The target is DNA-directed RNA polymerase subunit Rpo11 from Halorubrum lacusprofundi.

Target sequence: MELRVIEKTDTELRIEIAGEDHTFMNVLKGVLLETDDVAAATYDMNPEQSGGQTEPVLTVKSESGDPLDVLAEGAESITDRTGALRDAVKAA

Starting antibody Fv, with heavy (HC) and light (LC) chains each numbered sequentially: VH: QVQLVQSGAEVKKPGASVKVSCKASGYNFGENNMHWVRQAPGQGLEWMGRIKPAIGLTKYAPRLQDRVTMTRDTSTSTVYMELSSLRSEDTAVYYCARIHEGTDDYWGQGTTVTVSS VL: DVVMTQSPLSLPVTLGQPASISCKSSQSLVDSEGRTNLNWFQQRPGQSPRRLIYWASKRGSGVPDRFSGSGSGTDFTLKISRVEAEDVGVYYCMQSRQKPYTFGQGTRLEIK

A model of the two together, with the target as the first chain:
């Protein structure tokens, strides 16, 4: 997975996430929307038709924090959830 | 242009409930959190809570969490704040507001709620 | 809850003179990235509040440059370099570091 920042303001981030699919992008969006500081999260699998990009593009808007830090928090939450699933499977 | 238009003034008796609406226009309704702030006569501002319109997720001030409910209707771009078990100290002007840091803030015109016996 | 304390609560000022309002928080308002979640609002008579300053020192769009914010951690100041008649109103600091968001008591600015 490679990341390329397309545009960043104090509270908004457009970032290309190379090599990911609809399933990963949808999980990331869902986790971000549940994050307290996140106001908006969307992704586009076909950004070439809307913005000239060829890889998936994520847009994140924070309420006050740096959207890069918010994205990192979302990624950590996914790691925690998958770890919790693995632990539950091992206990079954 | 971004606008937040609130429902009209209400007069209620103690023990009743009130539901104030806030209709948003001029931006993507799911793009921003919506906050509610109230101001009793001659007093300062009190944050009541916020709702994430995209998913309906709420957070309330602990002092009010047992009595306040915030909802939204995405088809009408409208947020609602309902306060139950009203008391005389709930007499206030109630504002909806979009107050994200790093962007311009927008406030509704305010809704006066009067609670009297 | 974070307690926000403003001083003075009443501030009479002569037109064209500077004004200064203090706000203190009971806890640091600095986040993990060094942003300071302190806001200043103006409420003119009969109007809804309007934000002047966010992140302790950044002016909102269309806010005149005679308004400036400073401070970090727990001590903050709003300054008006030259008070104009339109500046009459009540000024509130608000922390947005943690919920519930909390406001100072307000400072009433009046022309004397």
């Amino acid at each position: 997975m490679e990341l390329r920042v397309i545009e960043k303001t104090d509270t908004e981030l457009r970032i290309e996430i190379a090599g990911e699919d609809h399933t990963f992008m949808n999980v990331l969006k869902g986790v971000l929307l549940e994050t307290d500081d996140v106001a908006a999260a969307t992704y586009d699998m076909n950004p070439e038709q809307s913005g000239g990009q060829t890889e998936p593009v994520l847009t994140v808007k924070s309420e006050s924090g740096d959207p890069l830090d918010v994205l990192a928090e979302g990624a950590e939450s996914i790691t925690d959830r998958t770890g919790a699933l693995r632990d539950a499977v091992k206990a079954a | 242009q971004v606008q937040l238009v609130q429902s009209g003034a209400e007069v209620k008796k103690p023990g009743a409930s009130v539901k104030v609406s806030c209709k948003a226009s001029g931006y993507n309704f799911g793009e921003n959190n919506m906050h509610w702030v109230r101001q009793a006569p001659g007093q300062g501002l009190e944050w009541m809570g916020r709702i994430k319109p995209a998913i309906g997720l709420t957070k309330y001030a602990p002092r009010l969490q047992d009595r306040v409910t915030m909802t939204r209707d995405t088809s009408t771009s409208t947020v609602y704040m309902e306060l139950s078990s009203l008391r005389s100290e709930d007499t206030a002007v109630y504002y909806c507001a979009r107050i994200h840091e790093g962007t311009d803030d927008y406030w509704g015109q305010g809704t006066t709620v009067t609670v009297s016996s | 809850d974070v307690v926000m304390t403003q001083s003075p609560l009443s501030l009479p000022v002569t037109l064209g003179q500077p004004a200064s309002i203090s706000c203190k928080s009971s806890q640091s308002l600095v986040d993990s990235e060094g942003r300071t979640n302190l806001n200043w609002f103006q409420q003119r008579p009969g109007q809804s509040p309007r934000r002047l300053i966010y992140w302790a020192s950044k002016r909102g769009s269309g806010v005149p440059d005679r308004f400036s914010g400073s401070g970090s951690g727990t001590d903050f100041t709003l300054k008006i370099s030259r008070v104009e008649a339109e500046d009459v109103g009540v000024y509130y600091c608000m922390q947005s570091r943690q919920k519930p968001y909390t406001f100072g008591q307000g400072t009433r600015l009046e022309i004397k």

All structures and outcomes described here come from computation, and none has been measured in the laboratory.

The first trial combines HC R50H and K52Y in CDR-H2 and is expected to reduce affinity sharply. In the starting baseline, HC Arg50 forms a salt bridge with target Asp36, while HC Lys52 hydrogen-bonds to the target backbone at Thr35, Asp36 and Val38. The variant cannot be placed reliably, perhaps because neither ring reproduces the reach and positive charge that suit this acidic loop.

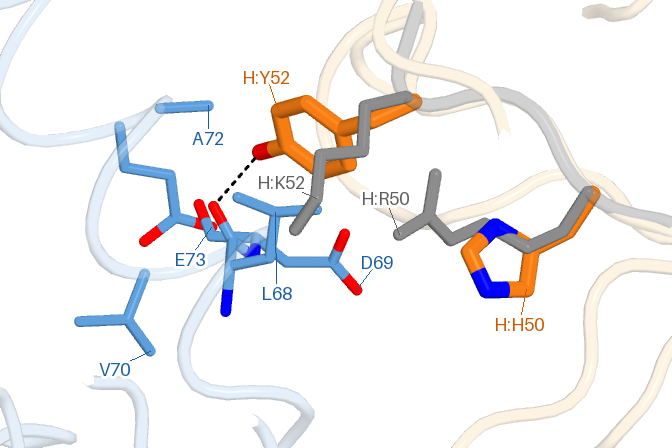
HC K52Y and R50H near target Leu68, Asp69 and Glu73, with the old binder overlaid on the new pose (old side chains gray, new orange, target blue). Only one of the repeated predictions is pictured each time, with dashes for its possible hydrogen bonds; the text follows the consensus of the predictions, so the two can differ.

In CDR-H3, HC H100L with E101H leaves predicted affinity essentially unchanged. HC Leu100 retains packing against target Glu63 and adds Lys61, while HC His101 preserves the main-chain bond to Glu63 and gains one to target Thr11. Elsewhere, bonds form but HC Asn32 loses its bond to target Lys61, so the changes may cancel. The baseline stays.

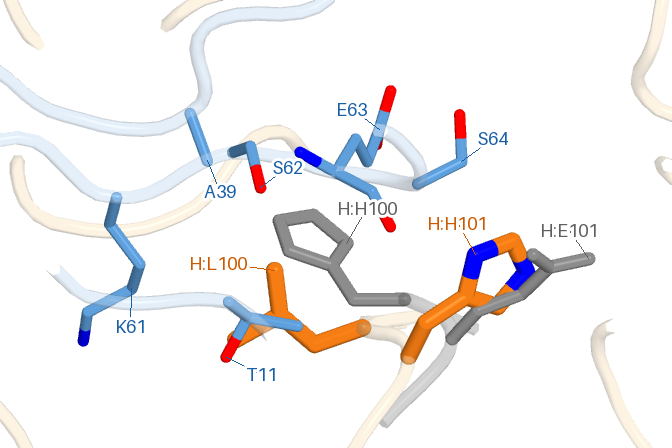
HC H100L and E101H beside target Thr11, Lys61, Glu63 and Ser64.

Substituting HC N32Y, N33L and K52R together is expected to weaken binding greatly. The two CDR-H1 asparagines originally hydrogen-bond to target Lys61 and Glu63, respectively. A leucine side chain cannot donate such a bond, and arginine may fit the HC Lys52 site poorly, but without a dependable model of the complex the cause remains open.

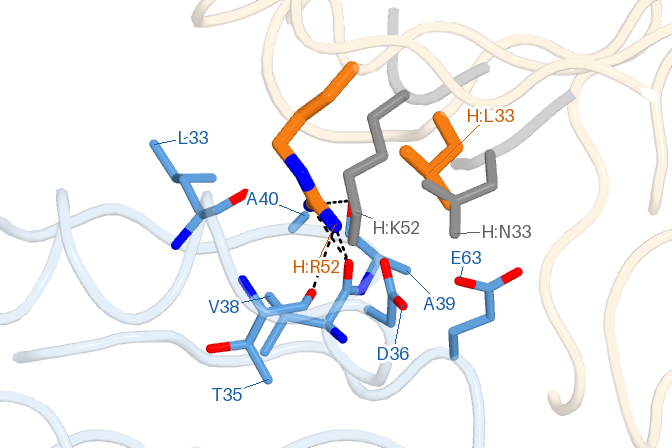
HC K52R and N33L with target Thr35, Asp36, Val38 and Glu63.

HC G30D and N32Y, joined by LC N37Y in CDR-L1, are expected to enhance affinity substantially, and all three enter the baseline. Whereas LC Asn37 only grazes target Ser64, the tyrosine rests against Ser64 and Gly65, plausibly filling space beside this loop. HC Tyr32 keeps the bond to target Lys61, HC Asp30 remains peripheral, and LC Tyr101 gains a bond to target Glu63. No single substitution can be given the credit.

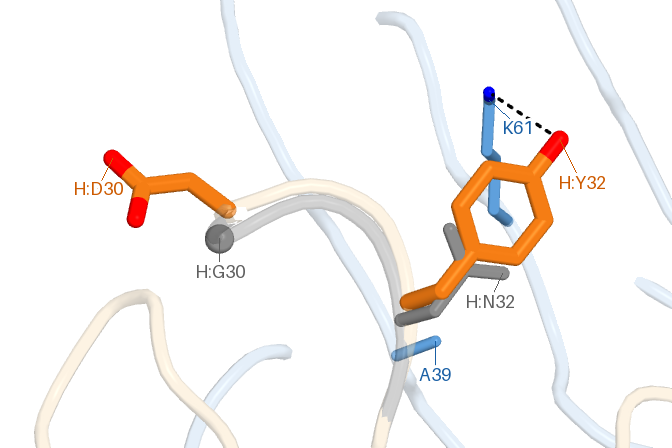
HC N32Y and G30D near target Ala39 and Lys61.

A reduction in affinity is predicted for LC Y37Q, S96N and Y101N. LC Gln37 trades ring packing for a hydrogen bond to target Ser64, and LC Asn96 stays as marginal as the serine. Target Glu63 loses its bonds to both LC Tyr101 and HC Asn33. One new polar contact apparently cannot repay these losses.

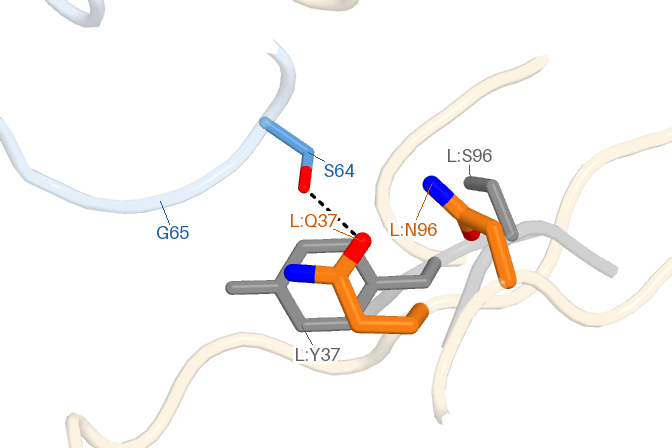
LC Y37Q and S96N beside target Ser64 and Gly65.

The pairing of HC E101S and LC Y101K is expected to enhance affinity and becomes the baseline. HC Ser101 keeps the glutamate's main-chain bond to target Glu63 and its packing on Ser64, while LC Lys101 gives up the tyrosine's bond to Glu63. These contacts do not explain the gain, although both substitutions make the binder less negative, which may suit an acidic surface.

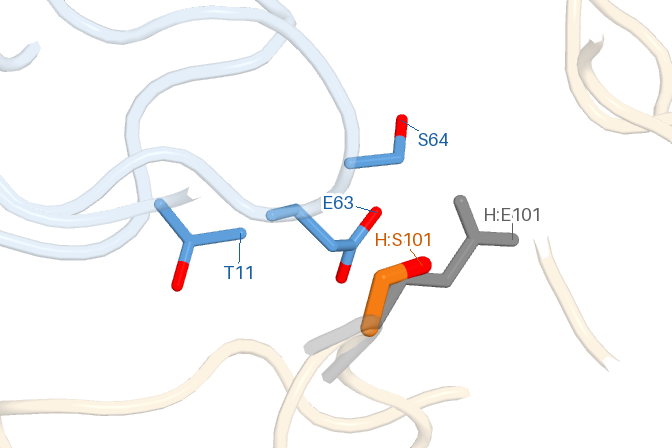
HC E101S with target Thr11, Glu63 and Ser64.

With HC K52D and H100K, expected affinity falls steeply. In the baseline, HC Lys52 bonds to the target backbone at Leu33, Thr35 and Val38, and HC His100 lies against target Lys61 and Glu63 while bonding to the Ser62 backbone. The variant has no trustworthy binding geometry. Aspartate cannot donate hydrogen bonds to backbone carbonyls, which probably contributes.

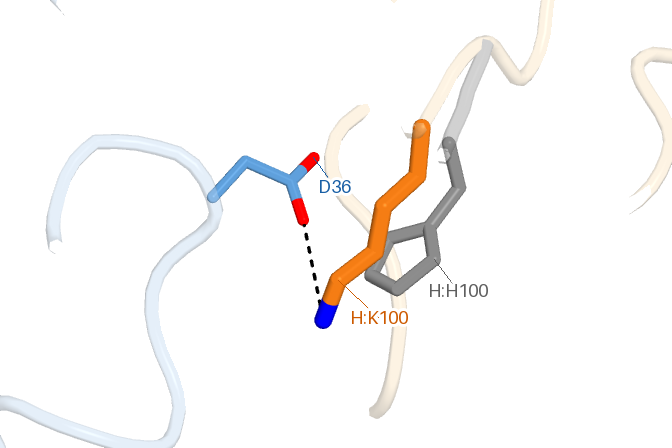
HC H100K near target Asp36, with the old binder overlaid on the new pose.

The next trial introduces HC R50N, HC L57Y and LC W55R, and is expected to reduce affinity markedly. HC Asn50 loses the salt bridge to target Asp36, although HC Tyr57 and Lys59 now engage that residue. In CDR-L2, LC Arg55 bonds to the target backbone but lacks the tryptophan's packing on target Asp10, Thr11 and Ser64. The new polar contacts seem a poor exchange for the original bridge and broad aromatic surface.

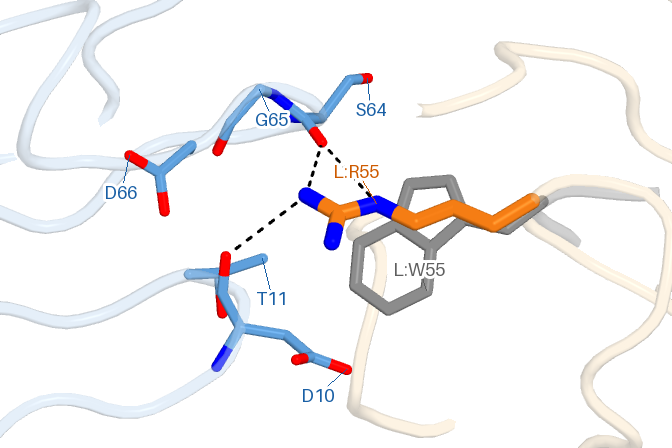
LC W55R among target Asp10, Thr11, Ser64 and Gly65.

HC L57K, I99L and S101G together lower predicted affinity. HC Lys57 replaces packing on target Glu34 with a salt bridge and a backbone bond, and HC Leu99, like the isoleucine, hardly reaches target Glu63. HC Gly101 retains the main-chain bond to Glu63 but has no side chain to set against target Ser64. Lost packing and a more flexible CDR-H3 may outweigh the added charge pair.

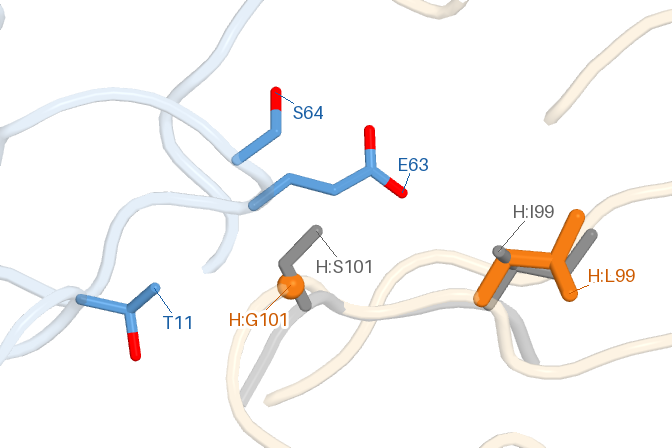
HC S101G and I99L near target Thr11, Glu63 and Ser64.

Combining HC K52W with LC R35K is expected to reduce affinity severely, and yields no reliable complex. Baseline LC Arg35 bonds to the target backbone at Asp10, Ser64 and Gly65 and forms a salt bridge with Asp10. Lysine keeps the charge but may not span this network, while tryptophan at HC 52 removes the compact ammonium group that serves three target carbonyls.

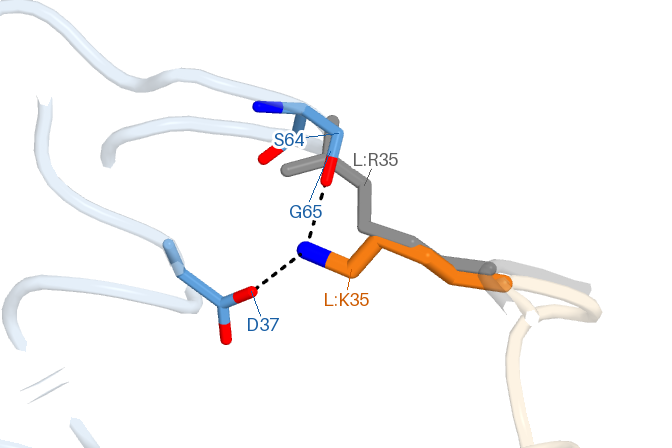
LC R35K near target Asp37, Ser64 and Gly65, with the old binder overlaid on the new pose.

For HC H100N with LC Y37S and K99H, the prediction is reduced affinity. HC Asn100 still bonds to the target Ser62 backbone but no longer packs against Lys61. LC Ser37 scarcely meets the loop that the tyrosine covers, and LC His99 in CDR-L3 loses the salt bridge to target Asp36. All three shorter side chains thus surrender contacts, and each may share in the loss.

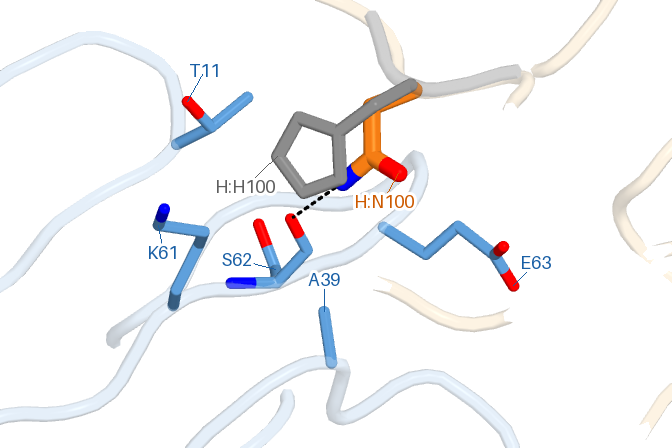
HC H100N beside target Lys61, Ser62 and Glu63.

HC H100Y and LC R35I are expected to reduce affinity. HC Tyr100 lies against target Ala39, Ser62 and Glu63 but lacks the histidine's backbone bond. LC Ile35, being nonpolar, forfeits the arginine's backbone bonds and its salt bridge to target Asp10. The loss of that network is a likely cause, though it is not tested alone.

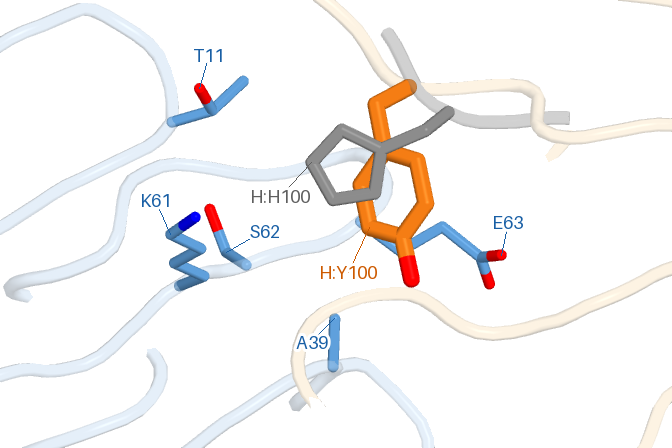
HC H100Y with target Ala39, Lys61, Ser62 and Glu63.

When HC E31W accompanies LC Y37E, modelled affinity declines. HC Trp31 spreads across target Ala40, Thr42, Thr59 and Lys61, but the glutamate's salt bridge to Lys61 disappears, as do that lysine's contacts with HC Tyr32 and His100. LC Glu37 exchanges packing for a bond to target Ser64 and adds negative charge near an acidic loop. The larger footprint at HC 31 appears insufficient to compensate.

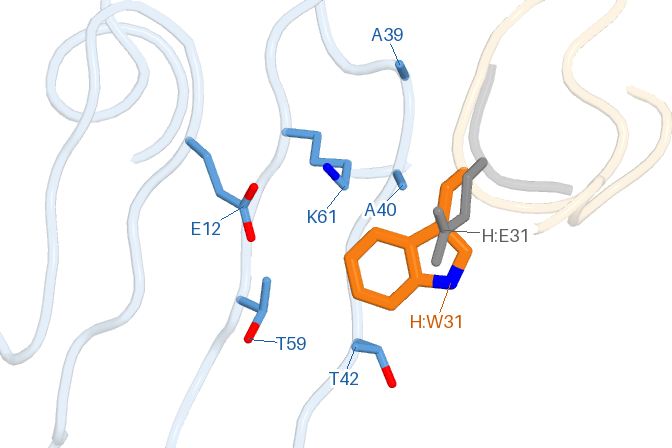
HC E31W against target Ala40, Thr42, Thr59 and Lys61.

Two aromatic substitutions, HC N33F and H100Y, are expected to lower affinity. HC Phe33 contacts target Asp37, Val38, Ala39 and Glu63 but cannot supply the asparagine's hydrogen bond to Glu63. HC Tyr100 here retains the bond to the target Ser62 backbone, while HC Tyr32 loses packing on target Lys61. Covering a carboxylate while removing one of its donors may be costly.

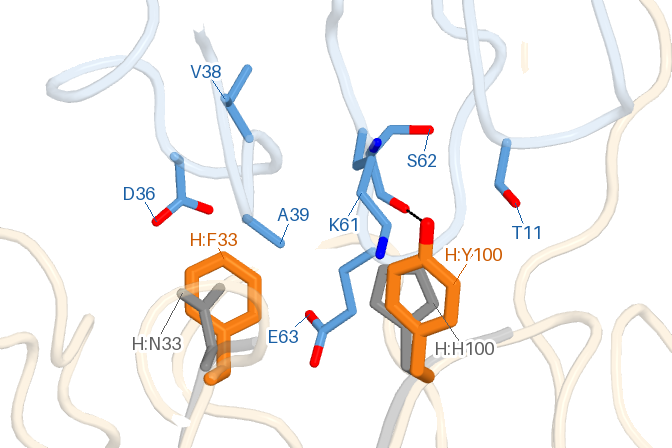
HC H100Y and N33F among target Val38, Ala39, Lys61, Ser62 and Glu63.

HC K52R with S101Q brings a large predicted reduction in affinity. The complex is too uncertain to show what becomes of the lysine's backbone bonds or the serine's contacts with target Glu63 and Ser64. Since both trials containing HC K52R fare similarly, positive charge alone seems insufficient there, although each also carries other substitutions.

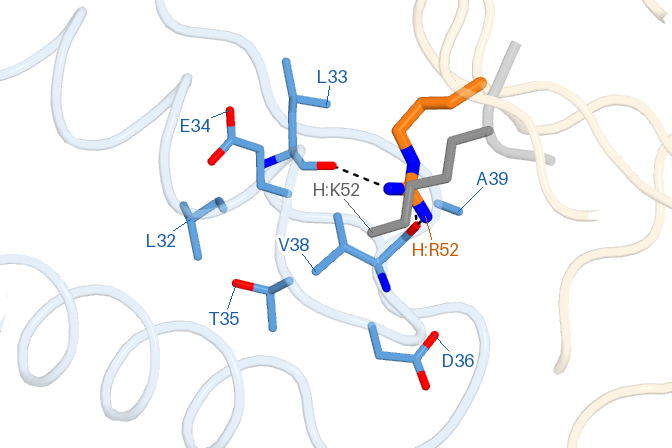
HC K52R beside target Leu33, Thr35, Asp36 and Val38.

LC E33S and K101Y are expected to enhance affinity slightly, and both are retained. LC Ser33 removes a negative charge close to target Asp69, and the restored LC Tyr101 again hydrogen-bonds to target Glu63. Relief of repulsion, the regained bond or both could account for the small improvement.

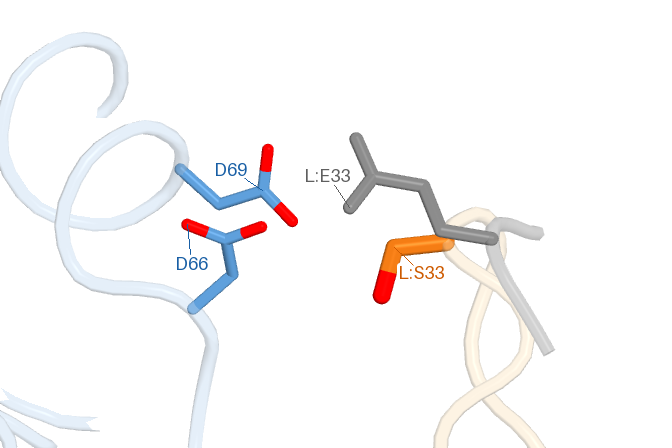
LC E33S near target Asp66 and Asp69.

This variant is the best of the series, with predicted affinity far above that of the starting design and a confidently modelled interface. It carries HC G30D, N32Y and E101S together with LC E33S and N37Y.

Final sequence: VH: QVQLVQSGAEVKKPGASVKVSCKASGYNFDEYNMHWVRQAPGQGLEWMGRIKPAIGLTKYAPRLQDRVTMTRDTSTSTVYMELSSLRSEDTAVYYCARIHSGTDDYWGQGTTVTVSS VL: DVVMTQSPLSLPVTLGQPASISCKSSQSLVDSSGRTYLNWFQQRPGQSPRRLIYWASKRGSGVPDRFSGSGSGTDFTLKISRVEAEDVGVYYCMQSRQKPYTFGQGTRLEIK

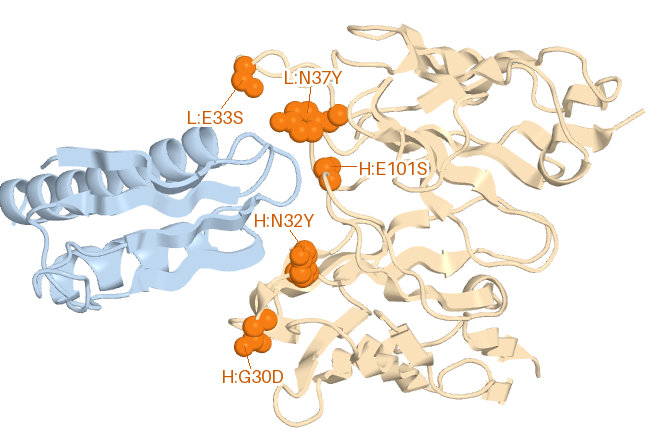
The final complex, with the target pale blue, the binder pale orange and side chains that differ from the start shown as orange spheres.

Overall, the predictions favor a binder that offers well-placed hydrogen-bond donors and positive charges to two acidic stretches of the target. Around target Leu33 to Val38, they favor lysine at HC 52 for the backbone carbonyls, with HC Arg50 and LC Lys99 pairing with target Asp36 and HC Ile55 and Leu57 providing nonpolar packing. Every variant that replaces HC Lys52 fares far worse, though none changes it alone.

Around target Lys61 to Asp66, the preferred arrangement surrounds Glu63 with donors from HC Asn33, HC His35 and LC Tyr101, and holds Lys61 with HC Glu31, Tyr32 and His100. A small, neutral serine at HC 101 bonds through its main chain while still touching target Ser64. LC Arg35 engages the neighboring target backbone, and LC Tyr37 and Trp55 supply aromatic packing. The predictions argue against acidic side chains at LC 33 and 37, against trading these aromatic rings for polar contacts, and against adding bulk where it removes an existing hydrogen bond or salt bridge.